Side-chain replacements in a minibinder for protocadherin alpha-C2

The target is a cadherin domain of human protocadherin alpha-C2.

Target sequence: QLRYSVPEEQAPGALVGNVARALGLELRRLGPGCLRINHLGAPSPRYLELDLTSGALFVNERIDREALCEQRPRCLLSLEVLAHNPVAVSAVEVEILDINDNSPRF

Starting binder sequence: SNELPGEEDPQMVRRQRLGNIAWLQPTAAMYRRKLRRLLAAGASDREIRETRDNIMRLEMIIRRLQAQ

Here is the predicted structure of the unmutated complex.
């Protein structure tokens, strides 16, 4: 399982993490046929997308944590990544951080 | 209106799942052809088992996606 976090309200295109590197996949073998995202349901397709060329998981749309998760103590989006070489499925969990929780801004 | 907020996400998820199945099936066919060649050539038990394991994993993933 891969675990990432991203602050809420990030602009579209903000990097969440590189899933290909996390799985130990060779970047030179990445292309349209090597890696795919599998969303497990709403709302993750709205907010998260995978760049099939680079293996980067990125914010697709600005995330309002209160609208998404209301008062839940943890705000999580879950999806899967499918790899072709080797054949694997990896669960990915992305925590949406509250801006006011003193998270690092770097 | 003809569209409700959020309705596109469930349909996109289904289309993506179907696309992922279609993406995995040719790979399963490739490994099945490879297995047939390895068996005909009398390849090592390890090589045959690895190929069978890849087929099994792919078919399990495909079945799980189909069941969603």
């Amino acid at each position: 399982q891969l675990r990432y976090s991203v602050p809420e309200e990030q602009a579209p295109g903000a990097l969440v993490g590189n899933v290909a590197r996390a799985l130990g996949l060779e970047l030179r073998r990445l292309g349209p046929g090597c890696l795919r995202i599998n969303h497990l349901g709403a709302p993750s397709p709205r907010y998260l997308e995978l760049d099939l060329t680079s293996g980067a998981l990125f914010v697709n749309e600005r995330i309002d944590r209160e609208a998404l998760c209301e008062q839940r103590p943890r705000c999580l989006l879950s999806l899967e990544v499918l790899a072709h070489n080797p054949v694997a499925v990896s669960a990915v969990e992305v925590e949406i951080l509250d801006i006011n929780d003193n998270s690092p801004r770097f | 209106s003809n569209e409700l907020p959020g309705e596109e996400d469930p349909q996109m998820v289904r289309r993506q799942r179907l696309g992922n199945i279609a993406w995995l099936q040719p790979t399963a066919a490739m490994y099945r052809r490879k297995l047939r060649r390895l068996l005909a050539a009398g390849a090592s038990d390890r090589e045959i088992r690895e190929t069978r394991d890849n087929i099994m994993r792919l078919e399990m993933i495909i079945r799980r996606l189909q069941a969603q």

Nothing here comes from an experiment: the structures and all effects on binding are a model's predictions.

Step 1. Problem: In the binder's first helix, W23 lies against target residues G33 to R36 and L82 to H84, and hydrogen bonds to the G33 backbone. What does W to V at position 23 do? Solution: The variant is predicted to bind more weakly than the starting design, which remains the incumbent, or best design so far. It has no reliable modelled placement on the target. Valine is probably too small to span both stretches.

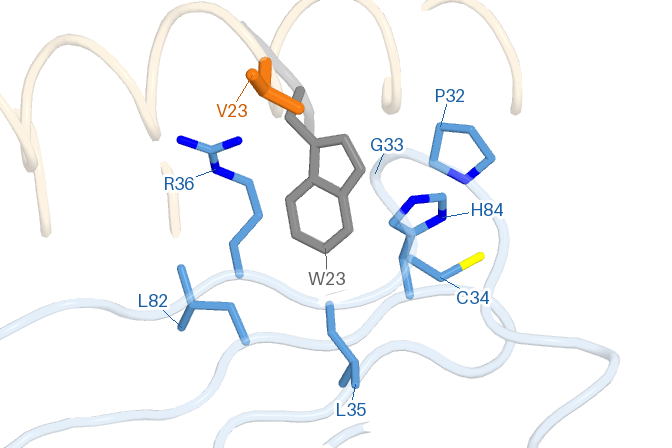
W to V at position 23, with the old side chain gray, the new one orange, and target residues including G33, R36 and H84 blue. Dashes in these pictures mark polar contacts in a single prediction; only those that persist from model to model count as bonds in the text.

Step 2. Problem: In the same helix, binder M12 rests on target P45, and the backbone of binder G19 hydrogen bonds to target R36. What follows from M to V at position 12 with G to D at position 19? Solution: Predicted binding is about the same, and neither replacement is kept. V12 only grazes P45, while D19 preserves the backbone bond, which needs no particular side chain.

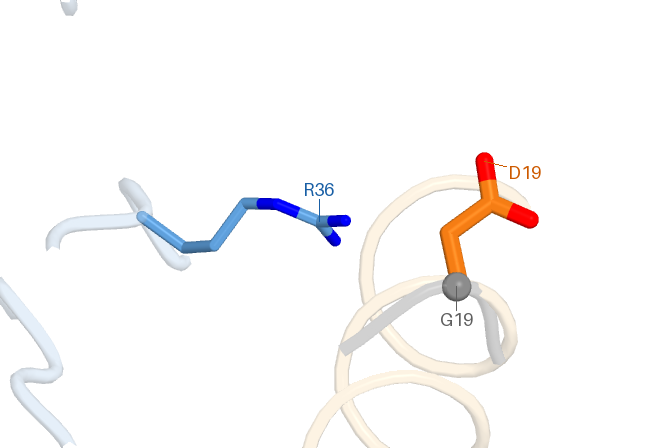
G to D at position 19, beside target R36.

Step 3. Problem: Binder W23 covers the target patch around C34 and L82. How does W to E at position 23 fare? Solution: It is computed to be strongly unfavorable and is dropped. No dependable complex emerges. Glutamate likely loses the ring's packing and brings a charge that is costly to bury.

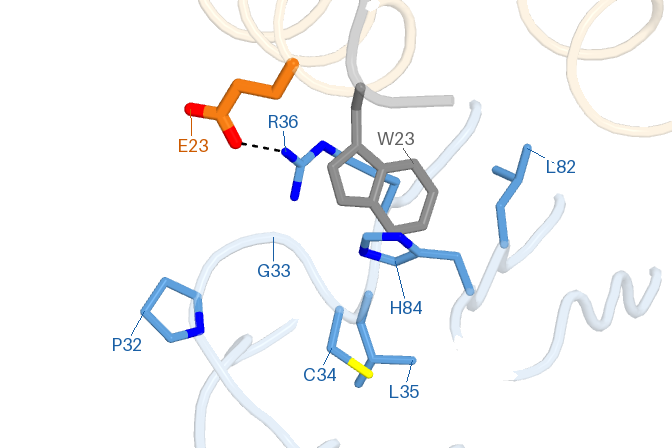
W to E at position 23, with target G33, C34, R36 and L82.

Step 4. Problem: Binder N20, in the first helix, hydrogen bonds to target R36, N38 and the I37 backbone, and touches L82. What is the effect of N to W at position 20? Solution: The variant is predicted to bind much more weakly, so N20 stays. Its placement is uncertain, but a bulky indole probably cannot fit where the small amide makes its bonds.

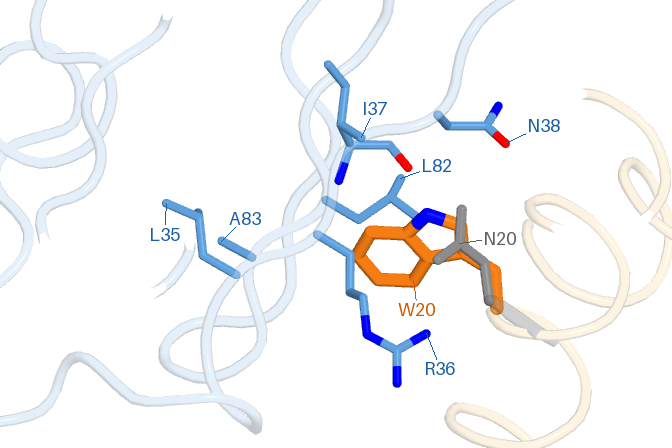
N to W at position 20, overlaid on the incumbent's pose near target R36, I37 and N38.

Step 5. Problem: Binder W23 and T27, a helical turn apart, both touch target H84, and T27 also hydrogen bonds to it. What about W to Y at position 23 with T to M at position 27? Solution: The pair is computed to be unfavorable and is set aside. Its contacts cannot be assigned with confidence. Tyrosine may cover the patch less well than tryptophan, though methionine could share the blame.

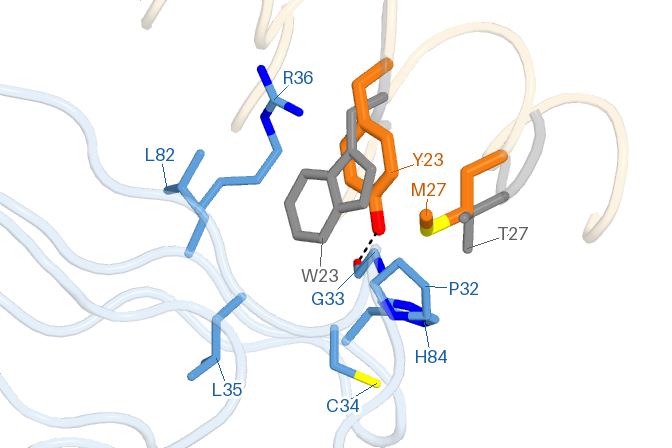
W to Y at position 23 and T to M at position 27, with target G33, R36 and H84.

Step 6. Problem: Binder V13, in the first helix, contacts target H39, G41 and P45. What does V to L at position 13 change? Solution: It is computed to be roughly neutral, and the incumbent stands. L13 touches H39 and G41 but not P45, and binder Q16 loses its packing against target I37. The site appears to accept either aliphatic side chain.

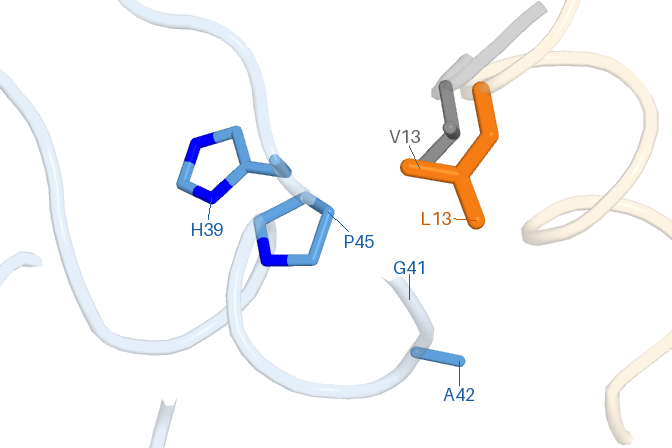
V to L at position 13, with target H39, G41 and P45.

Step 7. Problem: Binder R17, in the first helix, brushes target N38, and the binder's terminal Q68 brushes target N38 and L40. What comes of R to N at position 17 with Q to S at position 68? Solution: This variant is predicted to bind more weakly and is discarded. The model finds no convincing arrangement for it, and such faint original contacts do not explain the loss.

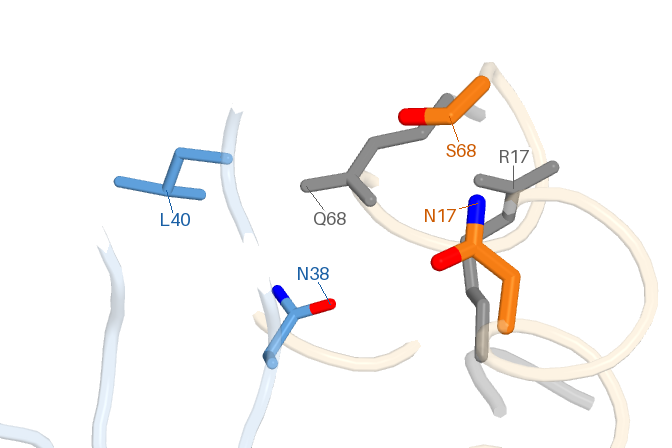
R to N at position 17 and Q to S at position 68, with target N38 and L40.

Step 8. Problem: In the binder's second helix, L58 sits against target V87. How does L to F at position 58 compare? Solution: Computed binding hardly moves, so leucine stays. F58 still meets V87, which suggests room for a larger hydrophobic group. Elsewhere, binder D9 loses contact with target A42.

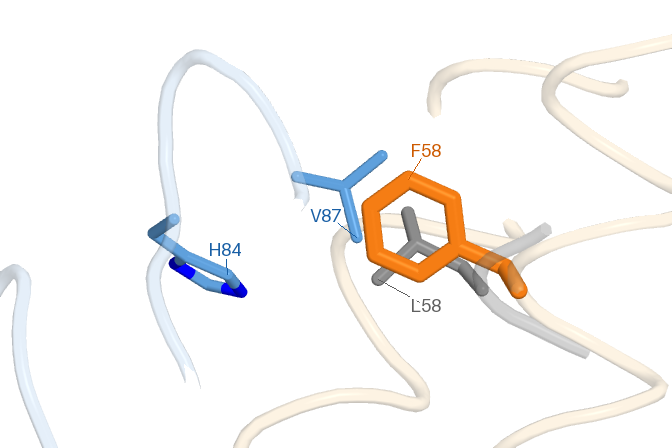
L to F at position 58, with target H84 and V87.

Step 9. Problem: Binder Q16, in the first helix, touches target I37 and hydrogen bonds to the target's H39 backbone, while binder L58 meets target V87. What happens with Q to V at position 16 plus L to F at position 58? Solution: The combination is computed to be unfavorable and is not kept. Its binding geometry is unresolved. Since F58 alone is neutral, the likelier cause is V16, whose side chain cannot hydrogen bond.

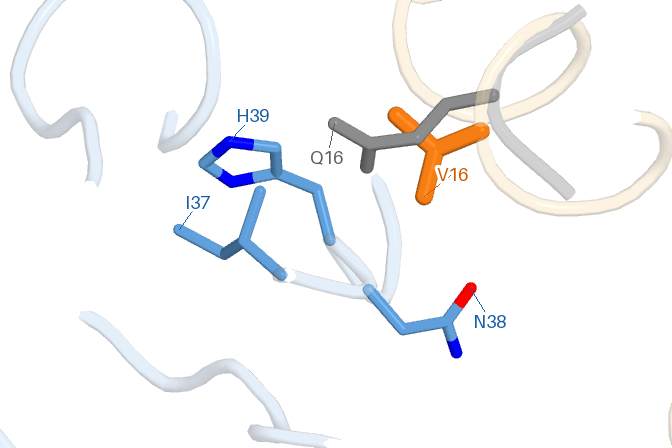
Q to V at position 16, overlaid on the incumbent's pose near target I37, N38 and H39.

Step 10. Problem: Binder W23 bridges the target's G33 loop and L82 strand, and binder L58 contacts target V87. What results from W to Q at position 23 with L to I at position 58? Solution: The design is predicted to bind more weakly, leaving the incumbent in place. No trustworthy pose is available. Glutamine can donate a hydrogen bond but lacks a broad ring, a plausible cause that this pair alone cannot establish.

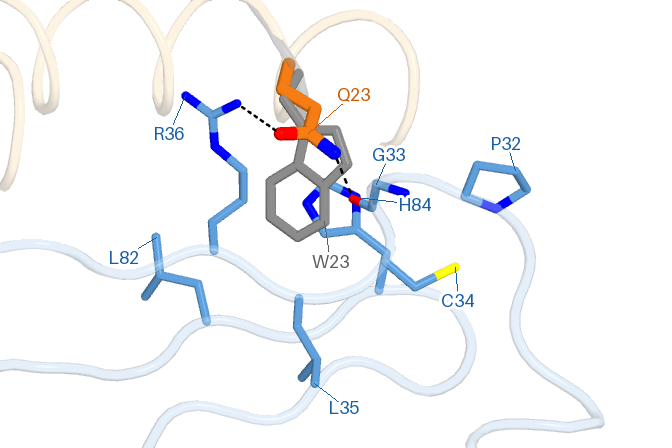
W to Q at position 23, with target G33, R36, L82 and H84.

Step 11. Problem: Binder T27 both touches and hydrogen bonds to target H84. What does T to Y at position 27 do? Solution: Predicted binding is essentially unchanged, and threonine is retained. Y27 lies against H84 without the hydrogen bond, so that bond may be dispensable or offset by ring packing.

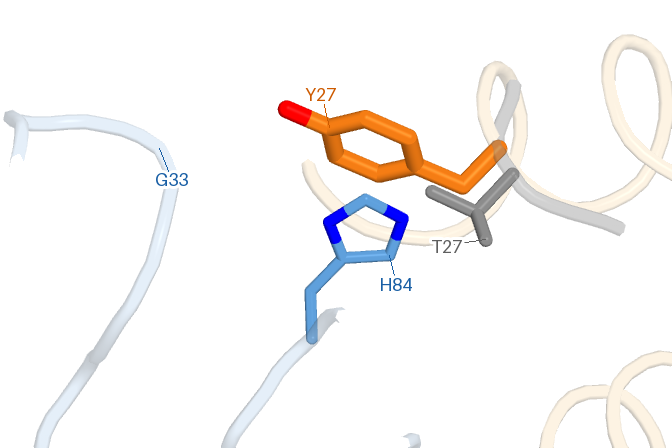
T to Y at position 27, with target G33 and H84.

Step 12. Problem: Binder L58 leans on target V87. How does L to I at position 58 fare alone? Solution: It is computed to be neutral and is not adopted. The similarly hydrophobic isoleucine keeps the V87 contact. This points to the replacement of W23 as the source of the loss in step 10.

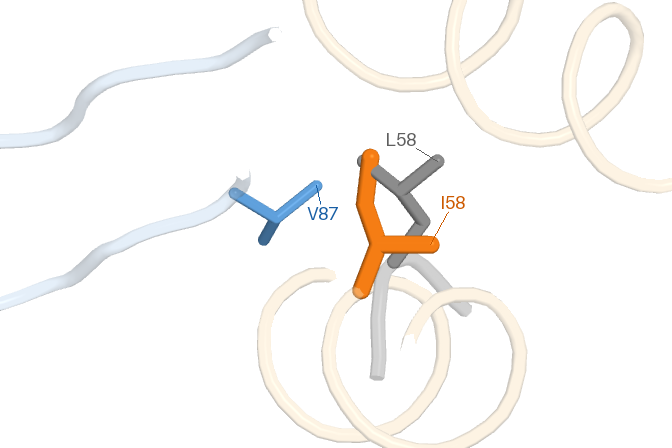
L to I at position 58, beside target V87.

Step 13. Problem: Binder V13 nestles against target H39, G41 and P45, while binder R57, in the second helix, scarcely reaches target V87. What follows from V to Q at position 13 with R to M at position 57? Solution: Together they are computed to be unfavorable, and both are dropped. The complex is too uncertain to read. A polar amide may suit the site of V13 poorly, but neither replacement is tested alone.

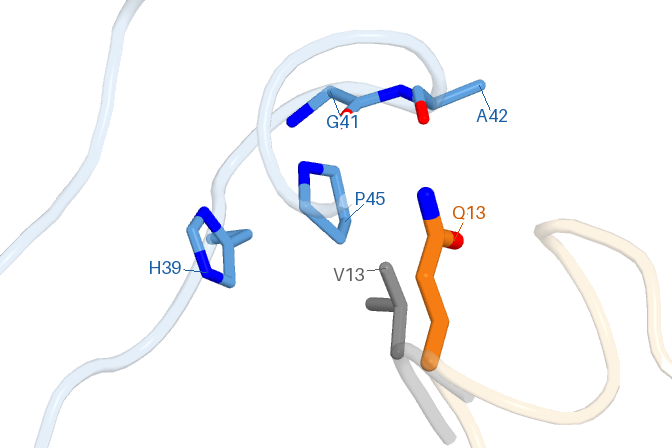
V to Q at position 13, with target H39, G41 and P45.

Step 14. Problem: Binder R57 makes only glancing contact with target V87. What is the effect of R to L at position 57? Solution: The variant is predicted to bind more tightly and becomes the incumbent. L57 packs against V87, although binder N20 loses its hydrogen bond to target R36. Leucine probably matches this nonpolar strand residue better than charged arginine does.

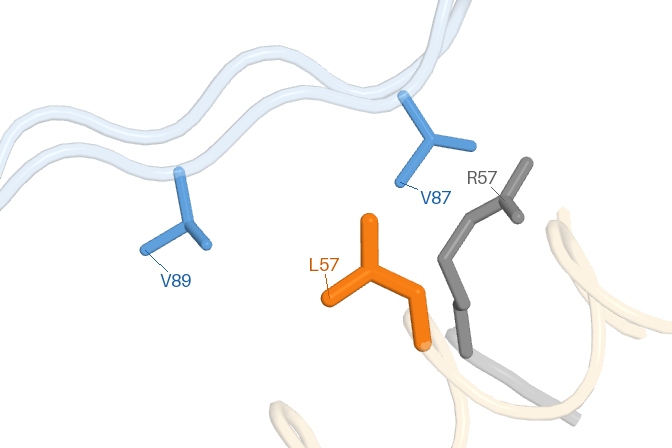
R to L at position 57, with target V87 and V89.

Step 15. Problem: Binder P26 lies within the first helix and has no lasting contact with the target. What does P to R at position 26 do? Solution: It is computed to be favorable and joins L57 in the incumbent. R26 sits near target R36, a pairing of like charges that does not explain the gain. Binder Y31 now touches target H84 and hydrogen bonds to the target's N85 backbone. Meanwhile, binder G19 and W23 lose hydrogen bonds to target R36 and H84 respectively, and binder N20 stops packing against R36. Removing proline may let the helix settle into a more regular shape.

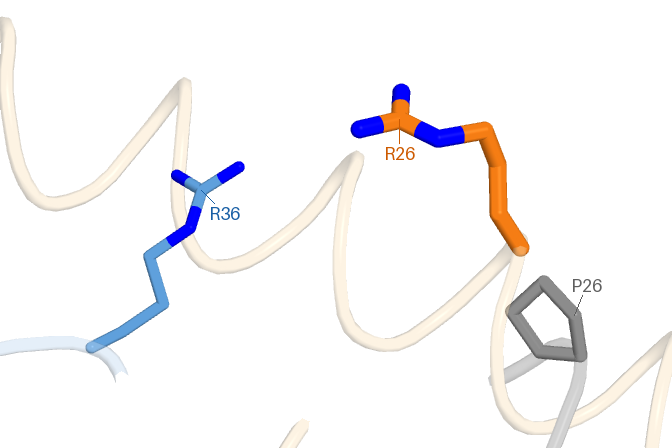
P to R at position 26, beside target R36.

Step 16. Problem: Binder E3, in the N-terminal loop, makes no consistent target contact. How does E to Y at position 3 compare? Solution: Predicted binding stays level, and the incumbent is unchanged. Y3 also finds no steady partner, which probably explains the lack of effect.

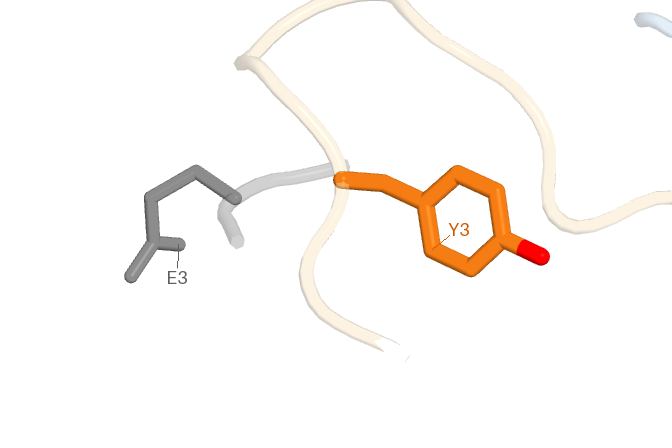
E to Y at position 3, with no target residue near enough to draw.

Step 17. Problem: In the incumbent, binder E3 has no regular partner and binder V13 touches target G41 and P45. What comes of E to Y at position 3 with V to L at position 13? Solution: The variant is predicted to bind much more tightly, and both replacements are kept. Y3 lies against target P45 and R46, and L13 against target H39 and G41. The backbone of binder S1 gains a hydrogen bond to target E49, and binder N2 bonds to the backbones of target P45 and L48. Each replacement is neutral alone, though L13 is tested singly only in the starting design. They may cooperate, with leucine helping the N-terminal loop settle where tyrosine can pack.

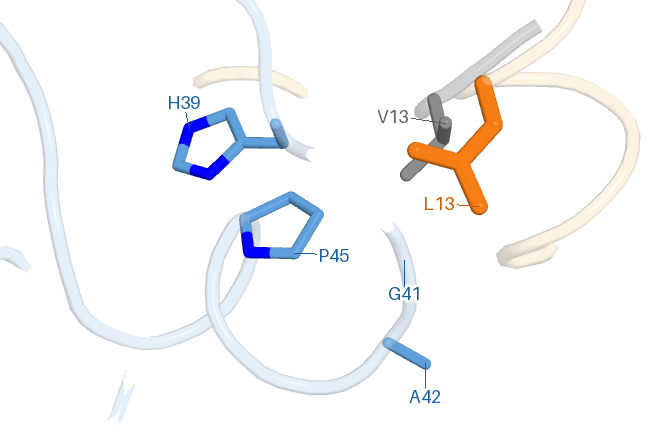
V to L at position 13, with target H39, G41, A42 and P45.

The best design overall comes from step 17. It carries Y3, L13, R26 and L57, has a confidently modelled interface, and is predicted to bind much more tightly than the start.

Final binder sequence: SNYLPGEEDPQMLRRQRLGNIAWLQRTAAMYRRKLRRLLAAGASDREIRETRDNIMLLEMIIRRLQAQ

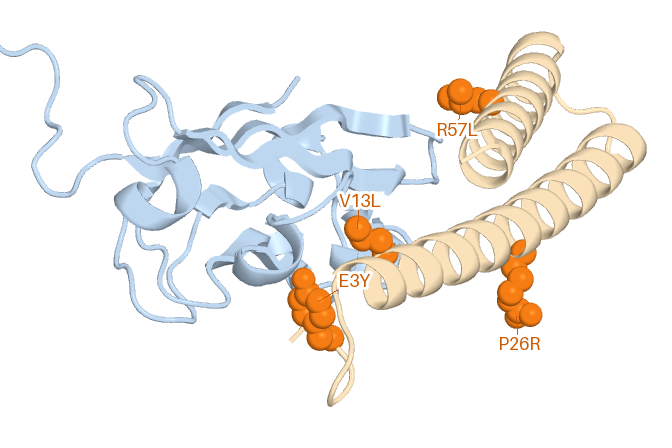
The final complex, with the target pale blue, the binder pale orange and side chains that differ from the start as orange spheres.

The predictions favor a binder centered on its first helix. Position 23 calls for tryptophan, spread between the target's G33 to R36 and L82 to H84 stretches. Binder N20 and Q16 supply amides that hydrogen bond along target R36 to H39. An aliphatic side chain suits binder position 13, especially leucine paired with tyrosine at position 3, which extends the interface over target P45 and R46.

On the second helix, the predictions favor hydrophobic side chains at binder positions 57 and 58 against target V87, with leucine, isoleucine and phenylalanine about equal at 58. Binder I61 touches target V89 and binder R64 forms a salt bridge with target E80, though neither is varied. The choices to avoid, on these predictions, are small, polar or charged residues at position 23, great bulk at 20, proline at 26 and probably the loss of hydrogen bonding at 16.